# Designing a minibinder against a Bacteroidota HPt domain

The target is an HPt domain-containing protein from Bacteroidota.

Target sequence: MSKTEPEFNHLPIGENTGKICDMSYIKESFGEKNNLIIEIIDTFISQVSEELLTINDAVEKIDFKTIRSTAHKMKTSVSIMGISSIKPILVEMEITGESDSDIKKLSELNHKLNSLCSQAIAEITAEKQNFC

Starting binder sequence: DLSKRISTIVTAFFDLLADLVDAAADEEGEDDDDDDDDDIDDDTIDKFIKAVFKLLKEIVDKLEEEEK

Folding the sequences together gives this model.
Amino acid sequence: MSKTEPEFNHLPIGENTGKICDMSYIKESFGEKNNLIIEIIDTFISQVSEELLTINDAVEKIDFKTIRSTAHKMKTSVSIMGISSIKPILVEMEITGESDSDIKKLSELNHKLNSLCSQAIAEITAEKQNFC
Amino acid sequence: DLSKRISTIVTAFFDLLADLVDAAADEEGEDDDDDDDDDIDDDTIDKFIKAVFKLLKEIVDKLEEEEK
Repeated sequence: MSKTEPEFNHLPIGENTGKICDMSYIKESFGEKNNLIIEIIDTFISQVSEELLTINDAVEKIDFKTIRSTAHKMKTSVSIMGISSIKPILVEMEITGESDSDIKKLSELNHKLNSLCSQAIAEITAEKQNFC
Repeated sequence: DLSKRISTIVTAFFDLLADLVDAAADEEGEDDDDDDDDDIDDDTIDKFIKAVFKLLKEIVDKLEEEEK
């Protein structure tokens, strides 16, 4: 009989709760061009939302090829916006999709991906107001 | 009208950057017959992003100047 329970309450602050978007590079790159920054934000939200729909459908259909290609494209999308904390999940989805072996793992990763992307979109939407 | 042109350019640059990253990864892997190094590394992606951001800023600067 094993009764060990790890203390998990420490992890949420270090892993899941900090801000995941870093707009510093975009602000440094474009400075006072607020309208351009707004358009970049709007374009990112539109692209990521479409990519999420595609990869969600691919997971439901067990379409490993589409999972890999969409995860690969999403790495570029999140890199443009400086959202590096989502990249490890996308890298793991590509690797897992290539081995063609573990749709259950891909489904778990995709659930995390959707949660993090929703958080990133909410953070960026709030940041967008600073440029209005 | 300037705002619509900027929106179109930004959308095109997101698409272009994604296509460039994919093309670079495919061509590099094809040439050396490797498969594991197909994935373009983060440093190269960052270089593409910096170059595209610089070009995008210059194009928007010129468009704004022409509207004056």

All structures and outcomes here are computed predictions, and none has been checked by experiment.

## The first helix and its neighbours

Q: What does Phe14Asn/Ala18Val/Asp39Asn do to the starting binder's predicted affinity?

A: It reduces it, so the starting design remains the template, the best design so far and the basis for the next step. Phe14 lies among the target's Ile40, Thr43, Phe44, Gln47 and Ile80, whereas the small, polar Asn reaches only Thr43 and Gln47. Val18 keeps alanine's contact with target Lys73, and Asn39 loses the salt bridge to target Lys75. Lost hydrophobic burial is a likely cause.

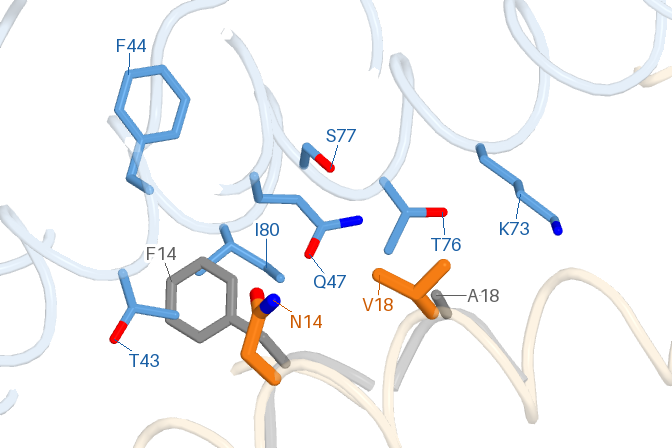
Phe14Asn and Ala18Val near target Thr43, Phe44, Gln47 and Lys73, with old side chains gray, new ones orange and target residues blue. These views use one predicted model apiece and draw its polar contacts as dashes; the text goes by what most predictions agree on, which may be fewer bonds.

Q: Is Ala18Leu/Ile49Lys predicted to retain, exceed or fall short of the template's binding?

A: It roughly retains it, and the template stays. Leu18 trades the target's Lys73 for Thr76 and Ile80. Lys49, on the second helix, keeps isoleucine's contact with target Ile80, reaches Tyr25 and hydrogen-bonds to the backbone of Ser79. Its long carbon chain may partly stand in for isoleucine.

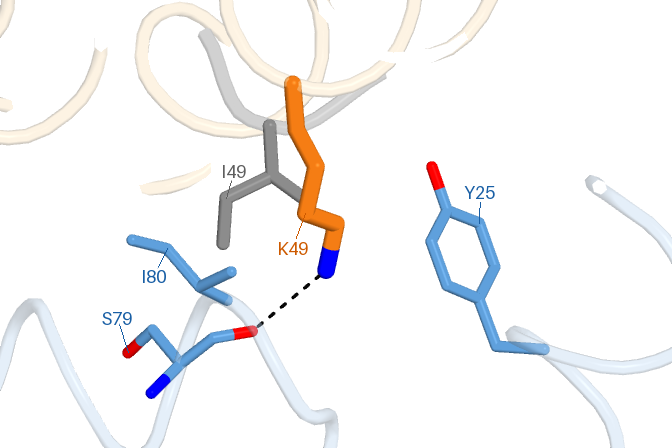
Ile49Lys beside target Tyr25, Ser79 and Ile80.

Q: Is Ser7Lys/Val10Asn/Val21Thr modelled as a stronger binder than the template, or a weaker one?

A: A weaker one, and it is dropped. In the template, Ser7 hydrogen-bonds to the target's Glu39, Val10 rests against Glu39, Ile40 and Thr43, and Val21 grazes Thr76. The variant cannot be placed reliably, so its contacts are unknown. Making Val10 polar may be costly.

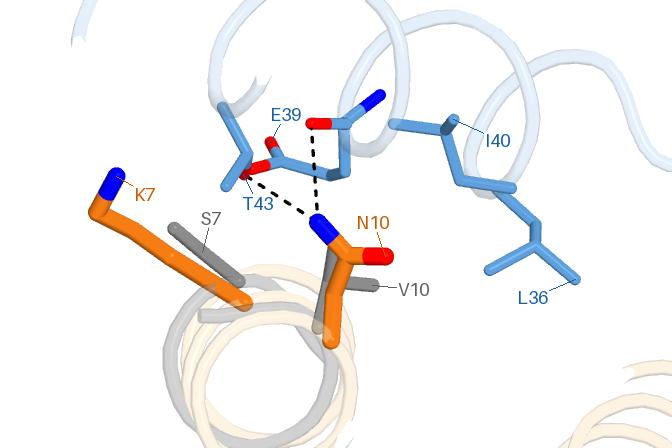
Val10Asn and Ser7Lys near target Leu36, Glu39, Ile40 and Thr43.

## The loop and the two helices

Q: Does Asp39Glu/Asp46Thr weaken or strengthen predicted binding?

A: It weakens it, and the template stands. Glutamate keeps the charge of the binder's loop residue Asp39 but loses its salt bridge to target Lys75, so side-chain length may matter. Thr46 adds only a glancing contact with target Tyr25.

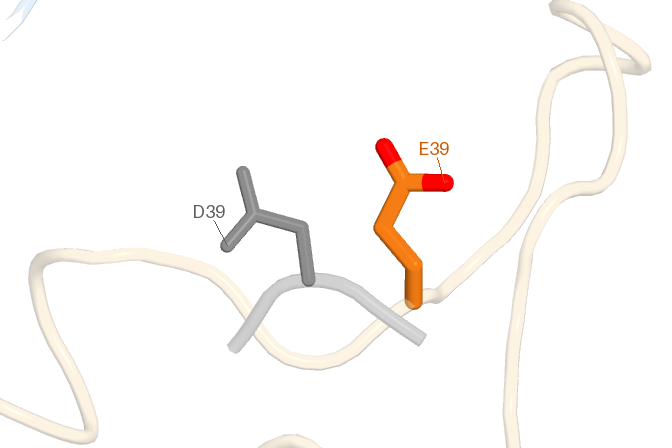
Asp39Glu, with the old binder laid onto the new pose and no target residue close enough to draw.

Q: Is Lys4Ala/Ala18Phe/Lys50Arg expected to bind worse than the template?

A: No, better, and it becomes the template. Ala18 meets only the target's Lys73, while Phe18 also spans Gln47, Thr76 and Ser77, probably filling space that alanine leaves empty. Arg50 stays against target Tyr25 and adds a hydrogen bond to it from its own backbone, so the credit may be shared. Position 4 has no lasting contact either way.

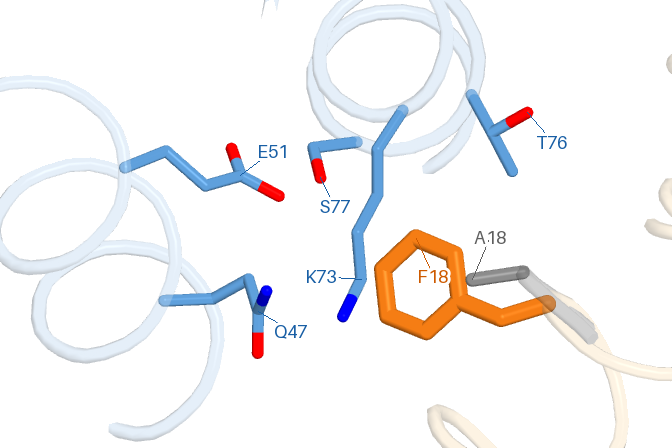
Ala18Phe among target Gln47, Lys73, Thr76 and Ser77.

Q: Does Asp46Ser/Ile49His help or hurt predicted binding?

A: It hurts badly and is discarded. His49 touches the same target residues as isoleucine, Tyr25, Ser79 and Ile80, and position 46 still only brushes Tyr25. The binder's Leu17 loses target Thr76 as Val21 gains it. These contacts do not explain so large a fall.

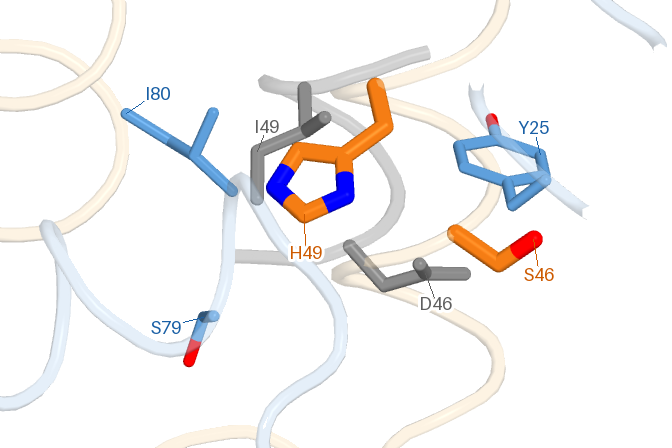
Ile49His and Asp46Ser near target Tyr25, Ser79 and Ile80.

## The polar rim

Q: What does Ser7Arg/Ala25Asp do to predicted affinity?

A: It raises it, and both replacements enter the template. Where Ser7 offers a hydrogen bond to the target's Glu39, Arg7 lies along that residue and forms salt bridges with it and Asp42. Asp25 hydrogen-bonds to target His72, which alanine cannot do. Both plausibly complement their neighbours.

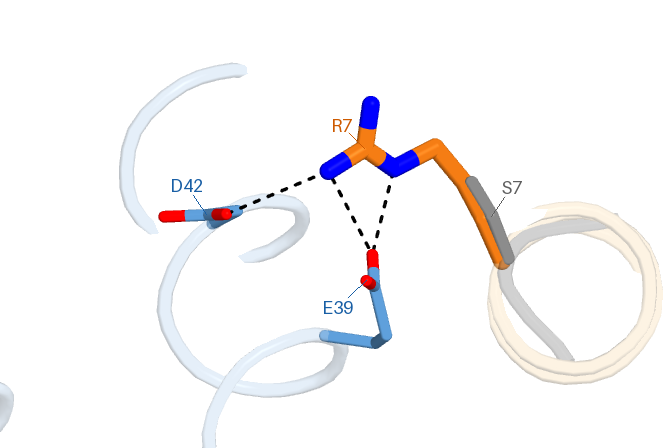
Ser7Arg beside target Glu39 and Asp42.

Q: Does Thr11Gln/Ile45Arg retain, exceed or fall short of the template's computed binding?

A: It exceeds it and becomes the template. Ile45 only skims the target's Thr76 and Ser79, whereas Arg45 lies against Lys75 and Thr76 and hydrogen-bonds to Thr76. That seems to outweigh the like charges of target Lys75 and Lys87 nearby. Gln11, like threonine, hardly meets target Thr43.

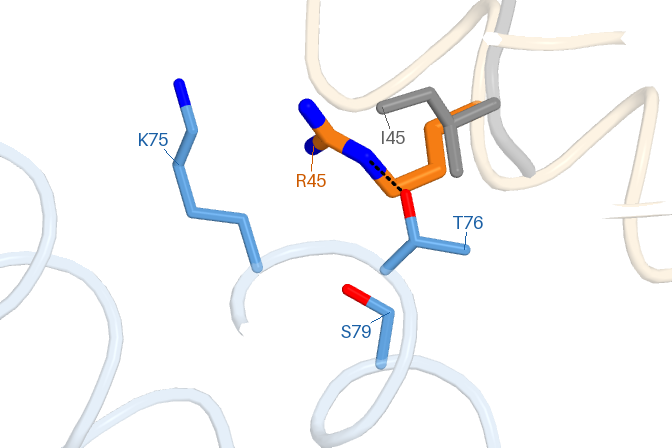
Ile45Arg near target Lys75, Thr76 and Ser79.

## Along the second helix and across the interface

Q: Is Arg50Ile/Leu56Ile predicted to be a stronger binder or a weaker one?

A: A weaker one, so the template is kept. Ile50 still meets the target's Tyr25. Leu56 contacts target Phe30, Leu36 and Ile40, but Ile56 keeps only Leu36. Both side chains are hydrophobic, which suggests that shape matters in this patch.

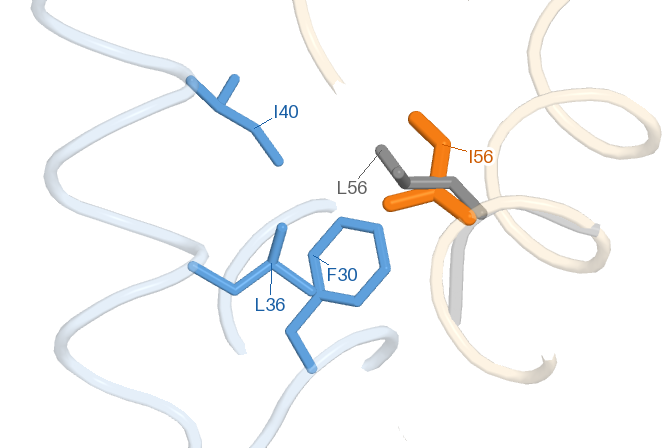
Leu56Ile beside target Phe30, Leu36 and Ile40.

Q: Does Leu17Ala/Leu56Phe/Glu64Leu weaken or strengthen modelled binding?

A: It weakens it greatly and is rejected. Ala17 keeps the target's Ile80 but loses Thr76, Phe56 loses Ile40, and Leu64 gives up the salt bridge to Lys33. The binder's Arg45 also leaves target Thr76. New salt bridges to target Arg68 and Lys87 apparently cannot compensate.

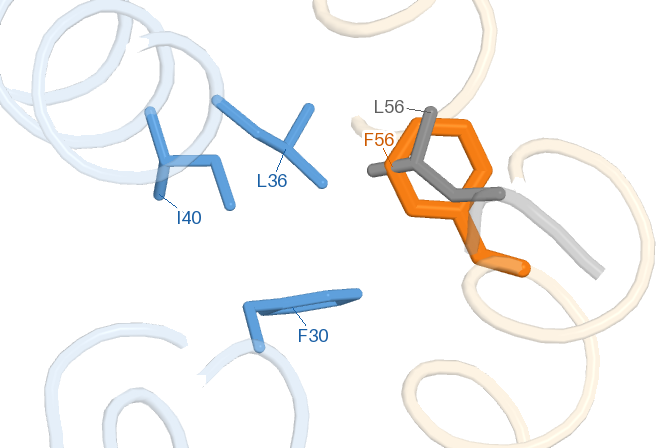
Leu56Phe beside target Phe30, Leu36 and Ile40.

Q: Is Asp22Ser/Asp25Asn/Lys57Glu predicted to bind worse than the template?

A: Yes, far worse, and the template stays. Ser22 loses a faint contact with the target's His72, and Asn25 loses the hydrogen bond to it. The binder's Asp39 lets go of His72 too. Glu57 touches target Phe30 and Lys33 just as lysine does, so suspicion falls on the losses around His72.

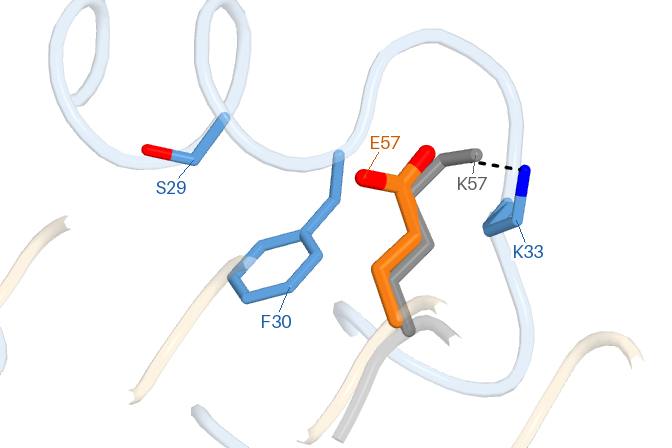
Lys57Glu near target Ser29, Phe30 and Lys33.

Q: Does Phe18Leu/Arg45His help or hurt expected binding?

A: It hurts severely and is dropped. Leu18 keeps the target's Gln47, Lys73 and Thr76 but misses Ser77. His45 preserves the hydrogen bond to target Thr76 but no longer reaches Lys75, and the binder's Asp39 loses target His72. The smaller side chains probably cover this surface less fully.

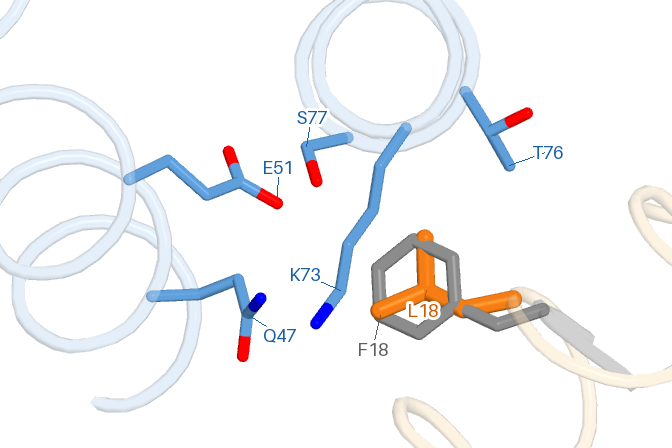
Phe18Leu among target Gln47, Lys73, Thr76 and Ser77.

## Around target His72 and Lys33

Q: What does Asp25Gly/Glu64Tyr do to computed affinity?

A: It reduces it, leaving the template unchanged. Gly25 has no side chain to bond with the target's His72, and may also loosen the helix. The binder's Asp39 loses its hydrogen bond to His72 as well. Tyr64 exchanges a salt bridge with target Lys33 for a light touch on Asn35.

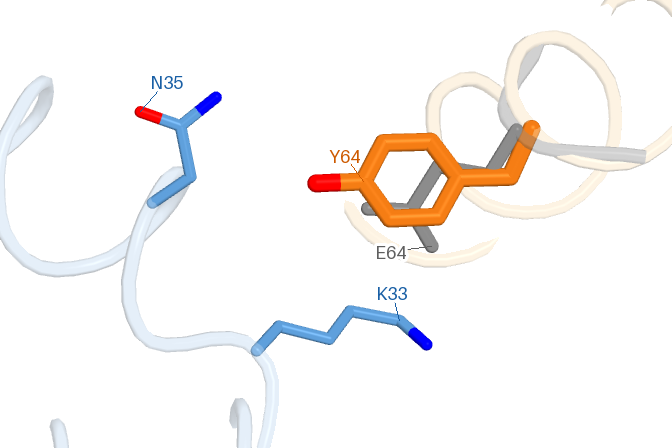
Glu64Tyr near target Lys33 and Asn35.

Q: Is Asp22Ala/Asp38Gly/Asp61Asn predicted to retain, exceed or fall short of the template's binding?

A: It roughly retains it and is not adopted. Asp22 has only a marginal contact with target His72 to lose, and Asp38 has no lasting one. Asn61 turns the salt bridge with target Lys33 into a hydrogen bond, which seems to suffice. The binder's Asp39 loses its bridge to target Lys75 without evident cost.

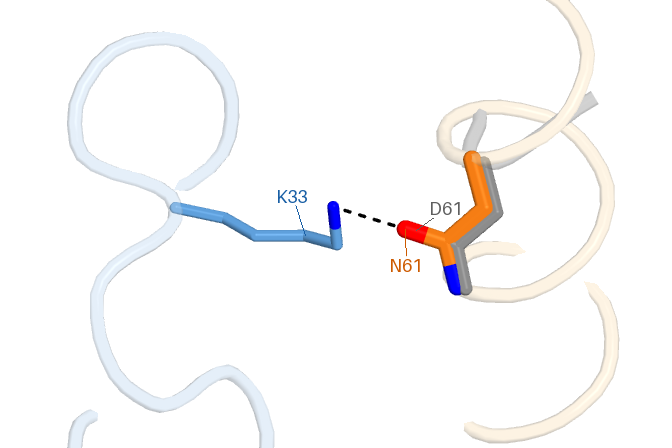
Asp61Asn beside target Lys33.

## The ends of the helices

Q: Is Val10Leu/Lys57Arg modelled as a stronger binder or a weaker one?

A: A weaker one, and it is set aside. Leu10 gains the target's Leu36 but loses Thr43, while the binder's Ile6 and Leu56 lose Leu36 and Phe14 loses Ile40. The extra bulk may crowd these neighbours away. Arg57 keeps target Phe30 but trades Lys33 for a hydrogen bond to the Ser29 backbone.

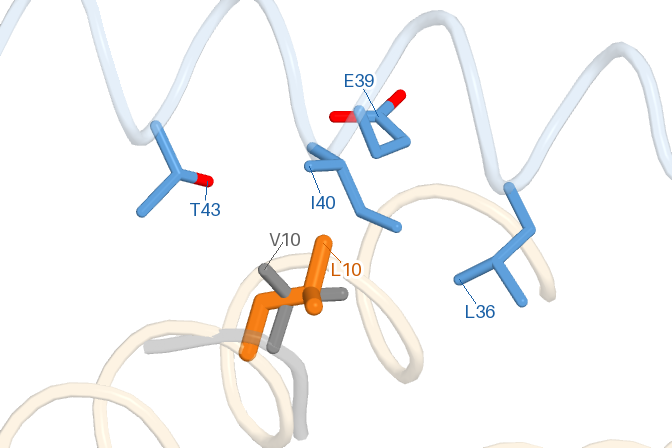
Val10Leu among target Leu36, Glu39, Ile40 and Thr43.

Q: Does Ser3Thr/Asp34Leu weaken or strengthen predicted binding?

A: Neither; it is about steady, and the template stays. Ser3 grazes the target's Asn35 and Glu39, and Thr3 only Glu39. Leu34, in the loop, gains a faint contact with target Glu98. Both positions look peripheral, and the binder's Asp39 again loses target Lys75 with little effect.

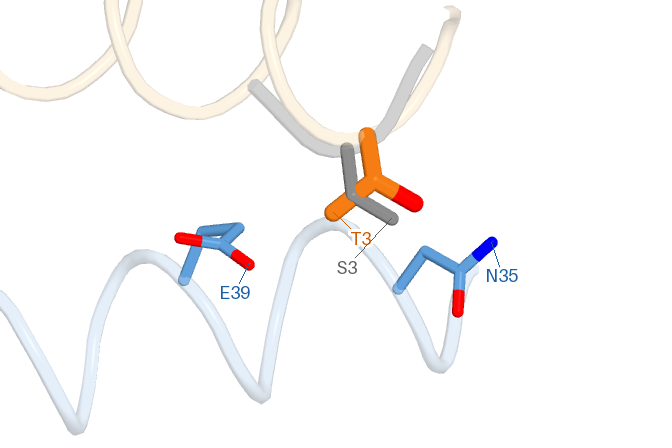
Ser3Thr near target Asn35 and Glu39.

## The central patch and its edges

Q: Is Phe18Gln/Ile49Ser expected to bind worse than the template?

A: Yes, much worse, and it is discarded. Gln18 keeps the target's Lys73 and Thr76 but loses Gln47 and Ser77. Ile49 sits against target Ser79 and Ile80, whereas Ser49 scarcely reaches Ile80. The binder's Arg45 also slips off target Lys75. These smaller, polar residues probably bury too little surface.

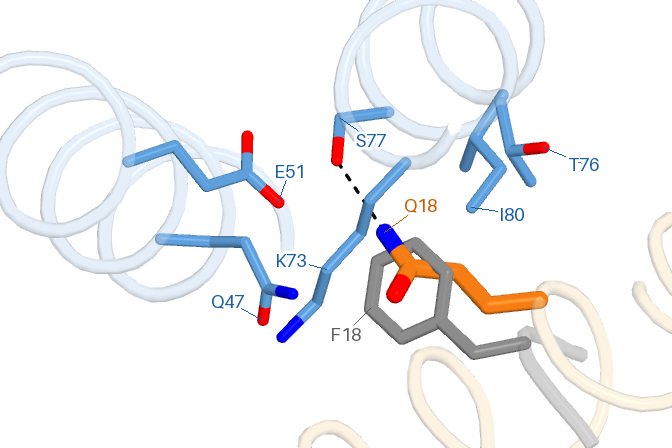
Phe18Gln near target Gln47, Lys73, Thr76 and Ser77.

Q: Does Arg7Gln/Phe14Glu/Arg45Phe help or hurt modelled binding?

A: It hurts badly and is rejected. No trustworthy complex emerges, so only the old contacts offer clues. The replacements remove the arginines that bond to the target's Glu39 and Thr76, and put a charge where Phe14 meets target Ile40, Phe44 and Ile80. Burying that charge would probably be costly.

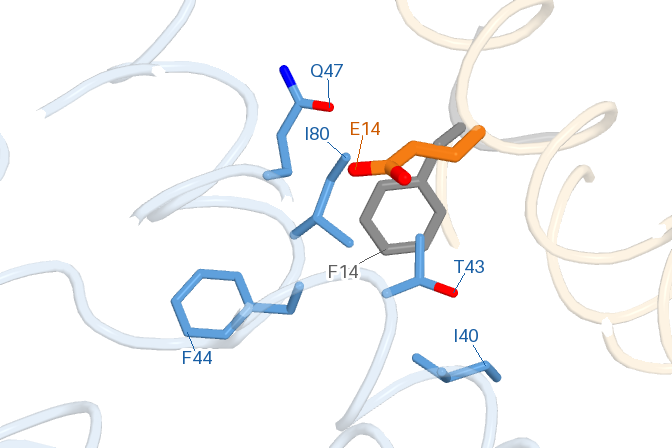
Phe14Glu near target Ile40, Thr43, Phe44 and Ile80.

Q: What does Asp39Tyr/Asp61Trp do to predicted affinity?

A: It leaves it about the same, and the template stands. Tyr39 stays against the target's His72 but gives up the hydrogen bond to it and the salt bridge to Lys75. It also removes a like charge near target Glu94, which may offset those losses. Trp61 only brushes target Lys33, again suggesting that Asp61's salt bridge is dispensable.

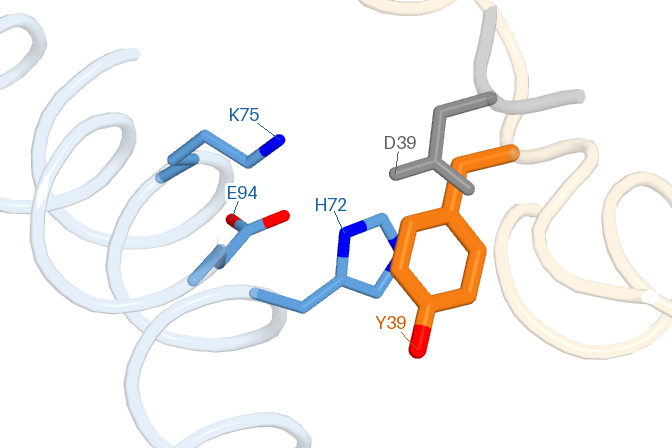
Asp39Tyr near target His72, Lys75 and Glu94.

## What the target wants

The best design overall carries Lys4Ala/Ser7Arg/Thr11Gln/Ala18Phe/Ala25Asp/Ile45Arg/Lys50Arg. It is predicted to bind far better than the starting design, with a confidently modelled interface.

Final binder sequence: DLSARIRTIVQAFFDLLFDLVDAADDEEGEDDDDDDDDDIDDDTRDKFIRAVFKLLKEIVDKLEEEEK

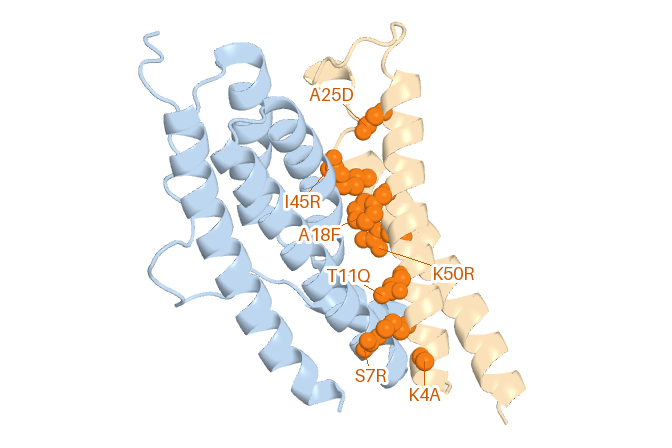
The whole final complex, with the target pale blue, the binder pale orange and side chains that differ from the start as orange spheres.

Because the replacements come in groups, each position's role is an inference. The predictions favor a closely fitted hydrophobic core. On the binder's first helix, Val10, Phe14 and Leu17 cover the target's Ile40, Thr43, Phe44, Thr76 and Ile80, while a large aromatic residue at 18 spans Gln47, Lys73, Thr76 and Ser77. On the second helix, Ile49, Phe53 and Leu56 cover target Tyr25, Phe30, Leu36 and Ile80.

Around that core, they favor binder Arg7 facing target Glu39, Asp25 facing His72, Arg45 reaching Thr76 and Glu64 paired with Lys33. Binder positions 3, 22, 34, 38 and 61 look tolerant. Position 39 is mixed: variants with Asn or Glu fall behind, while one with Tyr holds level.

The predictions argue against polar residues at binder positions 10 and 14, extra bulk at 10, smaller side chains than Phe at 18, and Ile or Phe at 56. At position 49, His and Ser appear in much poorer designs, although Lys appears tolerable.